Side-chain replacements in a minibinder against a UPF0042 nucleotide-binding protein

The target is a UPF0042 nucleotide-binding protein from Pseudonocardiaceae, possibly one domain of it.

Target sequence: MAYQPHFDKPPVVRIVSFGYLHSTPPAADLVVDVRQLLRDPARARDGGLLDLDGLNPLVRDAVMTTPGALHLADGVFTAAFHLHTLARKPVTVAFGCAGGRHRSVALAEHVAALLRTDPTSDTAIPVSVRHLHVHLPRVLDGDQR

Starting binder: MRIYINLVPDENAPDGTLILRFRHIAEGEPEDAPPLQEKLIRIPPAGDGYPEVAIALREKIEAFVEEVVREARR

Structure prediction before any mutation:
């Protein structure tokens, strides 16, 4: 039966990035640990990318051209879309890497873009992105409030 | 529901084999709790191993999530 989202609060896909060095995974339906799935391209360079975060196009390009990154993103995108459609309620996806600044941020942004531009009959899926640790260079022990 | 997706070294294979691990963890449990559902896929090493891992990642992620959703709806 057709559901009319404009009469009720529409379903939302929420995408969160985090760093395992800063926290345990946030509450989420899917938690994707990319610490060992993708190599950190900022670590492999001459250091020029280490001072940037995954919101910078150079870092995003470096992460997304890492072998496997696009296939991982496609899989998570498909899974998030299916969960949203089947569950008919908000779905949260969390990407985690070590520092929460490069790999997880870039993947989160890419998957959000895929969901926002999906040409299917429901291409206007409301998607939010939060990057919990993109601006935190290190963990502050016991300082979580 | 919580579904964890990890890629970890196979401790029993010194050749660099990886395990793609899917775990469905009950709500409210820590991430290291015994999973309600778990699937392990052995990914052997190759010179260009990432293309094979990437293909397995996409298809296996889709399949595992669909199975978790199907079981939850019974």
């Amino acid at each position: 039966m057709a559901y009319q989202p404009h009469f009720d609060k529409p379903p939302v896909v929420r995408i969160v990035s985090f760093g395992y060095l800063h926290s345990t995974p946030p509450a989420a339906d899917l938690v994707v640990d990319v610490r060992q799935l993708l190599r950190d391209p900022a670590r492999a360079r001459d250091g020029g990318l280490l001072d940037l975060d995954g919101l910078n196009p150079l870092v995003r390009d470096a992460v997304m051209t890492t072998p496997g990154a696009l296939h991982l993103a496609d899989g998570v995108f498909t899974a998030a879309f299916h969960l949203h459609t089947l569950a008919r309620k908000p779905v949260t996806v969390a990407f985690g890497c070590a520092g929460g600044r490069h790999r997880s941020v870039a993947l989160a942004e890419h998957v959000a873009a895929l969901l926002r531009t999906d040409p299917t009959s429901d291409t206007a899926i409301p998607v939010s992105v939060r990057h919990l640790h993109v601006h935190l260079p290190r963990v502050l022990d016991g300082d979580q409030r | 529901m919580r579904i964890y997706i990890n890629l970890v070294p196979d401790e029993n294979a010194p050749d660099g084999t990886l395990i793609l691990r899917f775990r469905h963890i009950a709500e409210g449990e820590p991430e290291d709790a015994p999973p309600l559902q778990e699937k392990l896929i052995r990914i052997p090493p190759a010179g260009d191993g990432y293309p094979e891992v990437a293909i397995a990642l996409r298809e296996k992620i889709e399949a595992f999530v669909e199975e978790v959703v199907r079981e939850a709806r019974r």

All structures and binding outcomes described here are computed rather than measured.

1. The first trial applies Y4K/I5R/E31V to the starting binder. Y4 rests on target V31, I5 forms backbone hydrogen bonds with target V31 and D33, and E31 grazes target Y20 and P25. The combination is predicted to weaken binding greatly. No reliable pose emerges, perhaps because two positive charges enter a strand that meets nonpolar target residues.

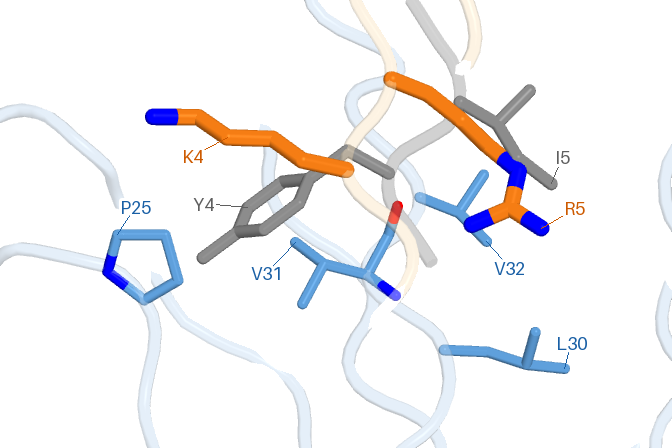
I5R and Y4K overlaid on the earlier pose near target L30, V31 and V32, with old side chains gray, new ones orange and target residues blue. Dashes in these pictures mark polar contacts in a single prediction; only those that persist from model to model count as bonds in the text.

2. I5F/V69F alters the same binder strand and a helix position touching target L86. The calculations indicate that it disfavors complex formation. F5 reaches target L30, V32 and V76 but loses its backbone bond to D33, while F69 adds L83 and A87. The larger rings may buy contact at the expense of strand pairing.

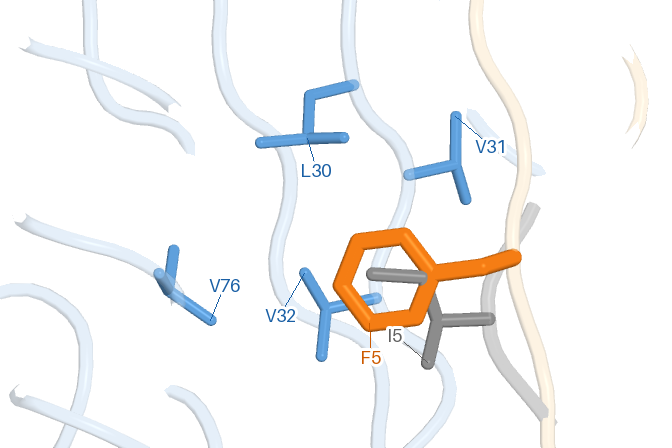
I5F beside target L30, V31, V32 and V76.

3. In R2W/R58K/E62D, binder R2 skims target A28 and D29, R58 lies against D74 and G75, and E62 against T78. The predicted verdict is reduced binding. K58 forms a salt bridge with target D74, but W2 holds no steady contact and the shorter D62 hardly reaches T78. These losses may outweigh the new charge pair.

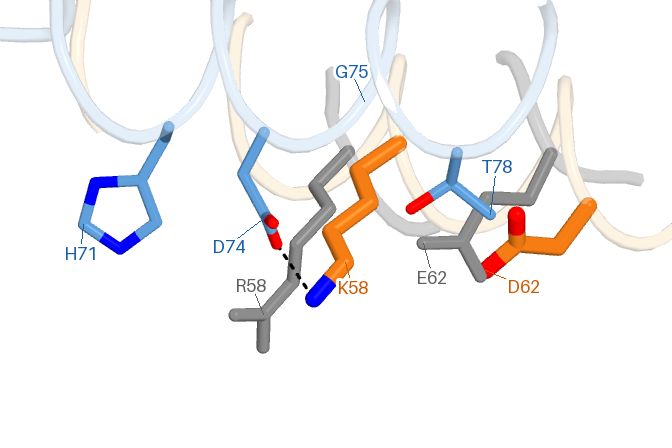
R58K and E62D near target H71, D74, G75 and T78.

4. M1A/V8T/E31R replaces binder M1, which touches target L83, V8, which has no lasting contact, and the peripheral E31. In the model, it seems to hurt binding severely. The binder has no dependable pose. Removing methionine's hydrophobic contact could contribute, but the three effects cannot be separated.

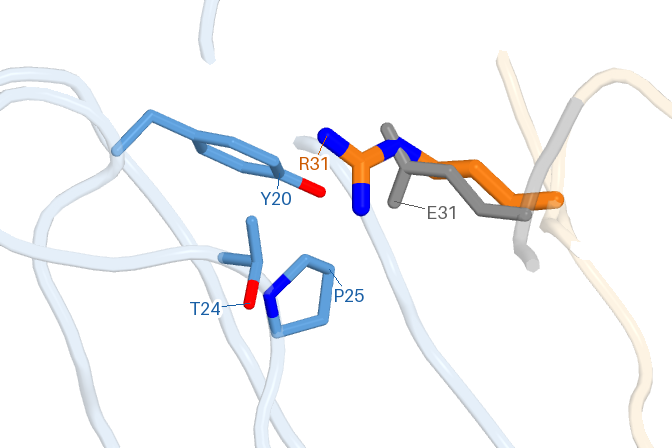
E31R near target Y20, T24 and P25.

5. I3W/Y4V/V8S changes binder I3, which lies on target L30 and pairs with the backbone of D29 and V31, along with Y4, on target V31, and the noncontacting V8. The prediction is a large reduction in binding. No convincing complex forms, possibly because tryptophan fits poorly where isoleucine meets L30.

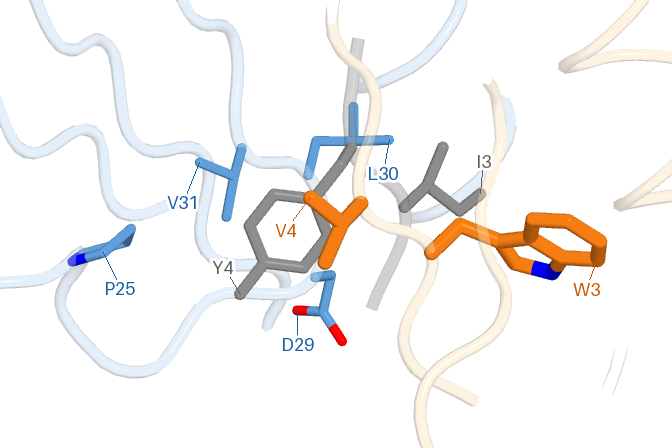
I3W and Y4V overlaid on the earlier pose, with target P25, D29, L30 and V31.

6. V8P/A46N/V65I changes two binder loop residues without stable contacts, and V65, which touches target L83. It is predicted to improve binding greatly and becomes the working design. The pose shifts: I65 spans target A79, H82 and L83, N46 brushes P67 and G68, and P8 remains uninvolved. Binder I5, L18 and I43 gain target V32, G68 and H71 respectively, while Y50 and A54 lose their contacts. Isoleucine's extra carbon plausibly fills space against the target helix, although the loop replacements may also matter.

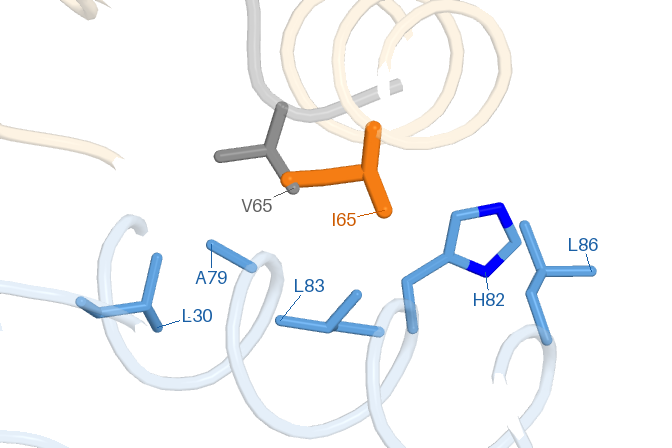
V65I among target L30, A79, H82, L83 and L86.

7. I5W/N46W/E62Y acts on the new working design, where I5 touches target V32, N46 borders P67 and G68, and E62 meets T78 and H82. The calculations indicate that it strongly disfavors complex formation. W5 keeps the backbone bonds and adds target L72, G75 and V76, W46 grazes H71, and Y62 retains both partners. The contacts do not explain the decline, though crowding is possible.

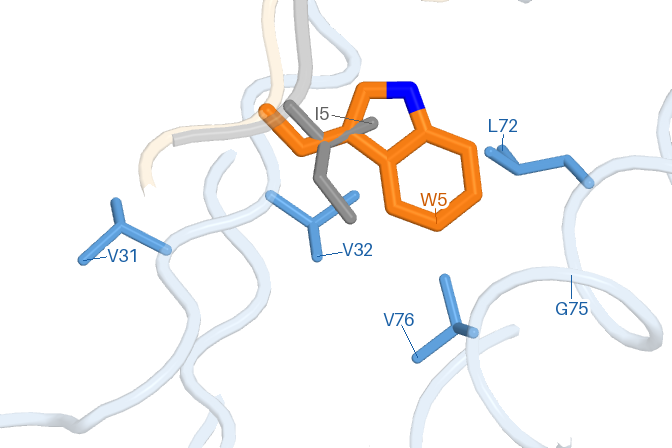
I5W with target V31, V32, L72, G75 and V76.

8. Y4L/I5S replaces the binder residues lying on target V31 and V32. The computed verdict is sharply reduced binding. The backbone bonds at position 5 disappear, L4 only skims target D33, and S5 only skims Q36 and L37. A small polar serine probably cannot anchor the strand, although Y4L may share responsibility.

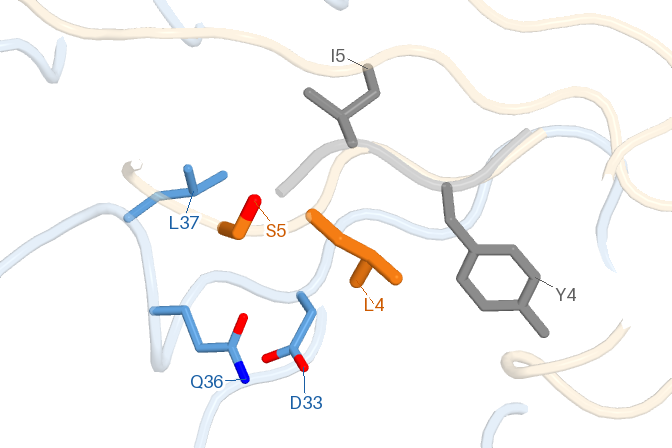
I5S and Y4L near target D33, Q36 and L37, with the old binder overlaid on the new pose.

9. I3S/Y4N changes the binder side chains covering target L30 and V31. It appears to hurt predicted binding severely. No reliable pose remains, suggesting that backbone pairing needs support from nonpolar side-chain contact.

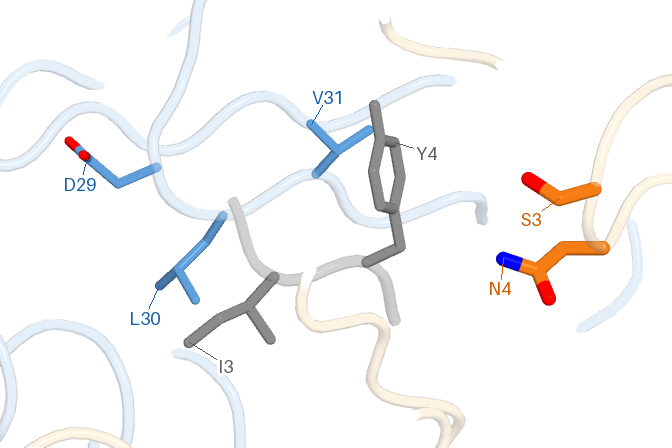
I3S and Y4N overlaid on the earlier pose beside target D29, L30 and V31.

10. I5F/P44V replaces binder I5, on target V32, and P44, at the fringe of target H71. The prediction is reduced binding. F5 keeps both backbone partners this time and adds target L72 and V76, while V44 loses contact. Broken pairing therefore cannot explain both phenylalanine trials; the ring may fit poorly, or the accompanying replacements may be costly.

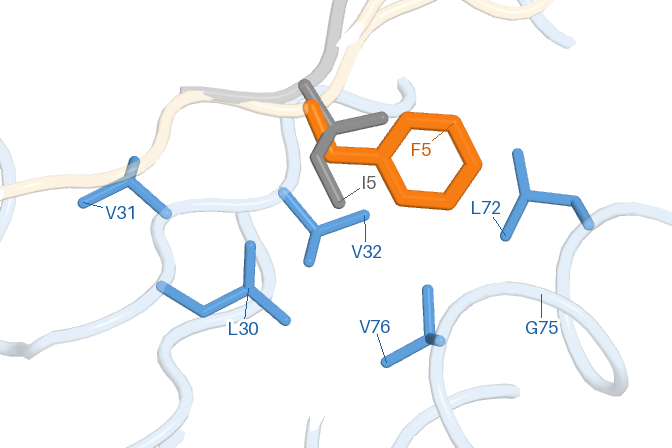
I5F with target L30, V31, V32, L72, G75 and V76.

11. I5M/N6W/R73S changes binder I5, on target V32, N6, lightly touching D33 and L37, and R73, hydrogen-bonded to the backbone of L86. It has essentially no effect on predicted binding and is not retained. M5 preserves the pairing and contacts target L30, V32, G75 and V76, W6 rests on D33, and S73 loses the bond. Flexible methionine may fit where rings do not, though gains and losses could be cancelling.

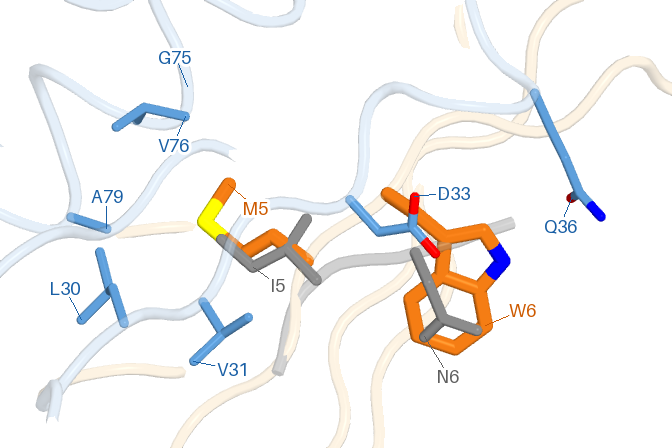
I5M and N6W with target L30, V31, D33, Q36, G75, V76 and A79.

12. In N6M/L18F/I65T, binder N6 borders target D33 and L37, L18 touches G68, and I65 covers A79, H82 and L83. The calculations indicate that the set strongly disfavors complex formation. No dependable pose is found. Threonine is smaller and more polar than isoleucine, which likely suits this largely nonpolar patch poorly.

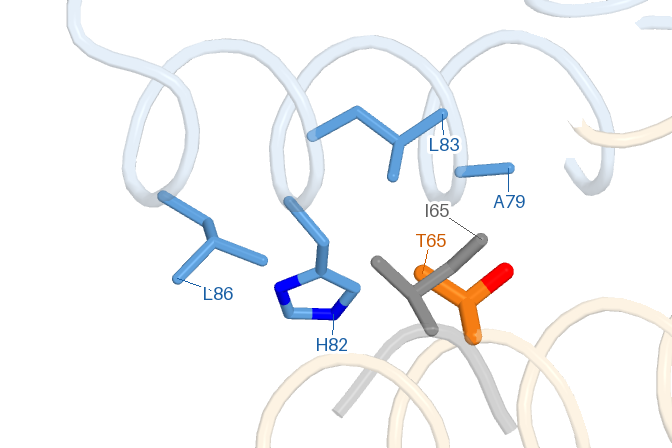
I65T near target A79, H82, L83 and L86.

13. I3T/F22V/I43W alters all three binder strands: I3 lies on target L30, F22 grazes A79, and I43 meets H71. The predicted verdict is much weaker binding. The complex cannot be placed reliably. Threonine offers target L30 less nonpolar surface, and the other size changes could disturb the binder's own packing.

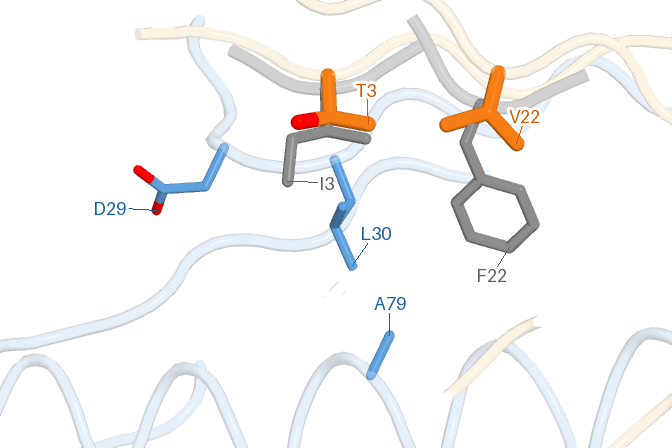
I3T and F22V near target D29, L30 and A79.

14. L7F/I65Q replaces binder L7, against target Q36 and L37, and I65, against A79, H82 and L83. It seems to hurt modelled binding greatly. No credible pose results. As with threonine, a polar group at position 65 is a plausible cause, though neither replacement is tested alone.

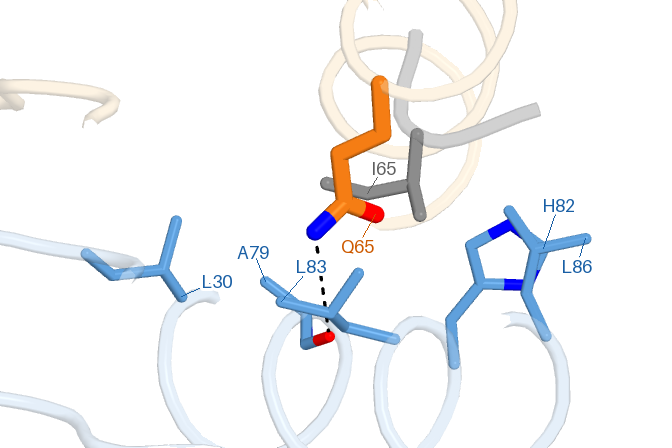
I65Q among target L30, A79, H82, L83 and L86.

15. I5A/I43R changes the binder isoleucines touching target V32 and H71. The prediction is a steep loss of binding. The pose is no longer well defined. Alanine probably leaves a gap beside target V32, while arginine brings charge to a previously hydrophobic position.

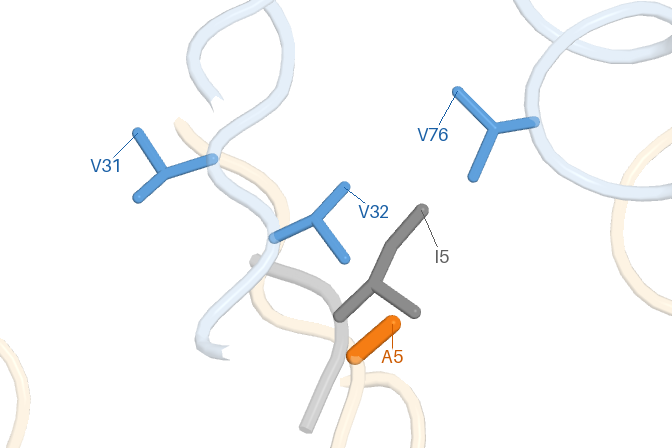
I5A near target V31, V32 and V76.

16. A54L/E62K replaces two binder helix residues: A54, now without steady contact, and E62, on target T78 and H82. It is predicted to improve binding and joins the working design. L54 reaches target D74, K62 keeps both partners, and binder L18 gains H71, while E66 loses L86. Leucine's greater reach may help, as may a positive charge on the face approaching acidic target D74.

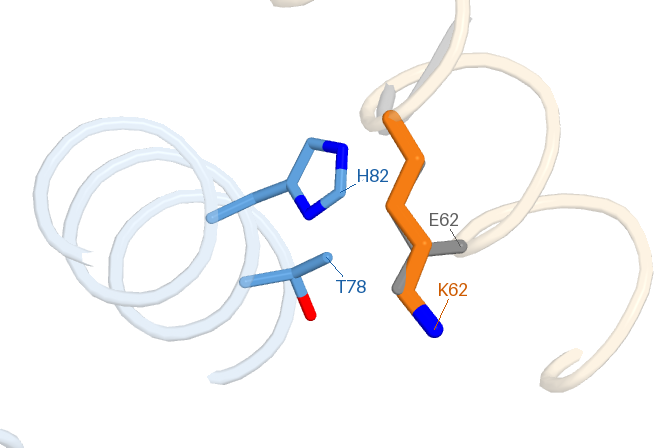
E62K beside target T78 and H82.

17. D32S/K39L changes a binder loop residue and a strand residue, neither in lasting contact with the target. The calculations indicate that it favors complex formation, and it is carried forward. Both positions remain out of contact, but binder I5 gains target L30 and V76, and L7 moves from Q36 and L37 to G68, which L18 releases. Any benefit is presumably indirect, perhaps through the binder's fold.

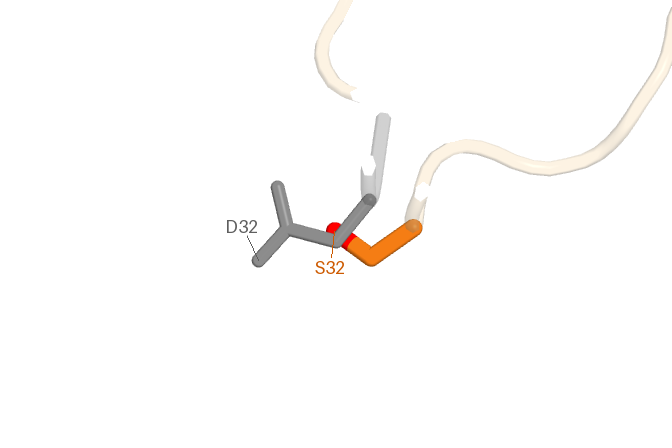
D32S, with no target residue close enough to be drawn.

The best design overall carries V8P/D32S/K39L/A46N/A54L/E62K/V65I. It has a confidently modelled interface and is predicted to bind far better than the starting binder.

Final binder: MRIYINLPPDENAPDGTLILRFRHIAEGEPESAPPLQELLIRIPPNGDGYPEVLIALREKIKAFIEEVVREARR

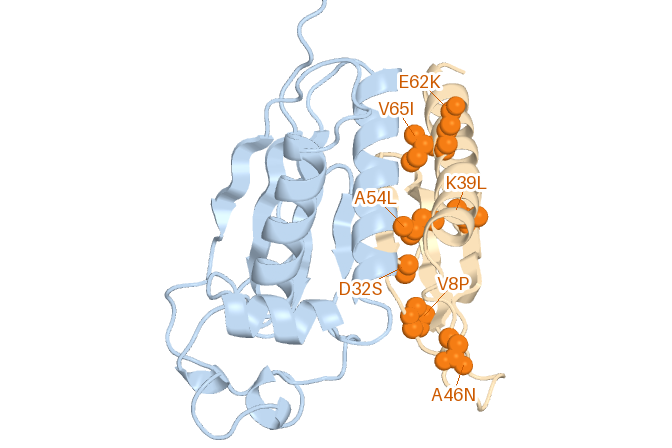
The final complex, with the target pale blue, the binder pale orange and side chains differing from the start as orange spheres.

The predictions favor a binder that grips this target with both a strand and a helix. Binder positions 3 and 5 pair with the backbone of target D29, V31 and D33 and appear to need medium-sized hydrophobic side chains against L30, V32 and V76. Isoleucine serves at both, and methionine seems tolerated at 5. Y4 covers target V31 and is best kept, although it is never replaced alone.

On the binder helix, the models favor nonpolar I61, I65 and V69 along target G75, A79, L83 and L86. Long side chains line the rest of the contact: L54 and salt-bridging R58 at target D74, and K62 at H82. Binder I43 and L57 cover target H71.

The replacements to avoid, judging from predictions on combined changes, are small, polar or bulky aromatic residues at binder positions 3 and 5, charge at 5, and polar residues at 65. Additional contacts alone do not ensure better predicted binding, and positions outside the interface can still influence it.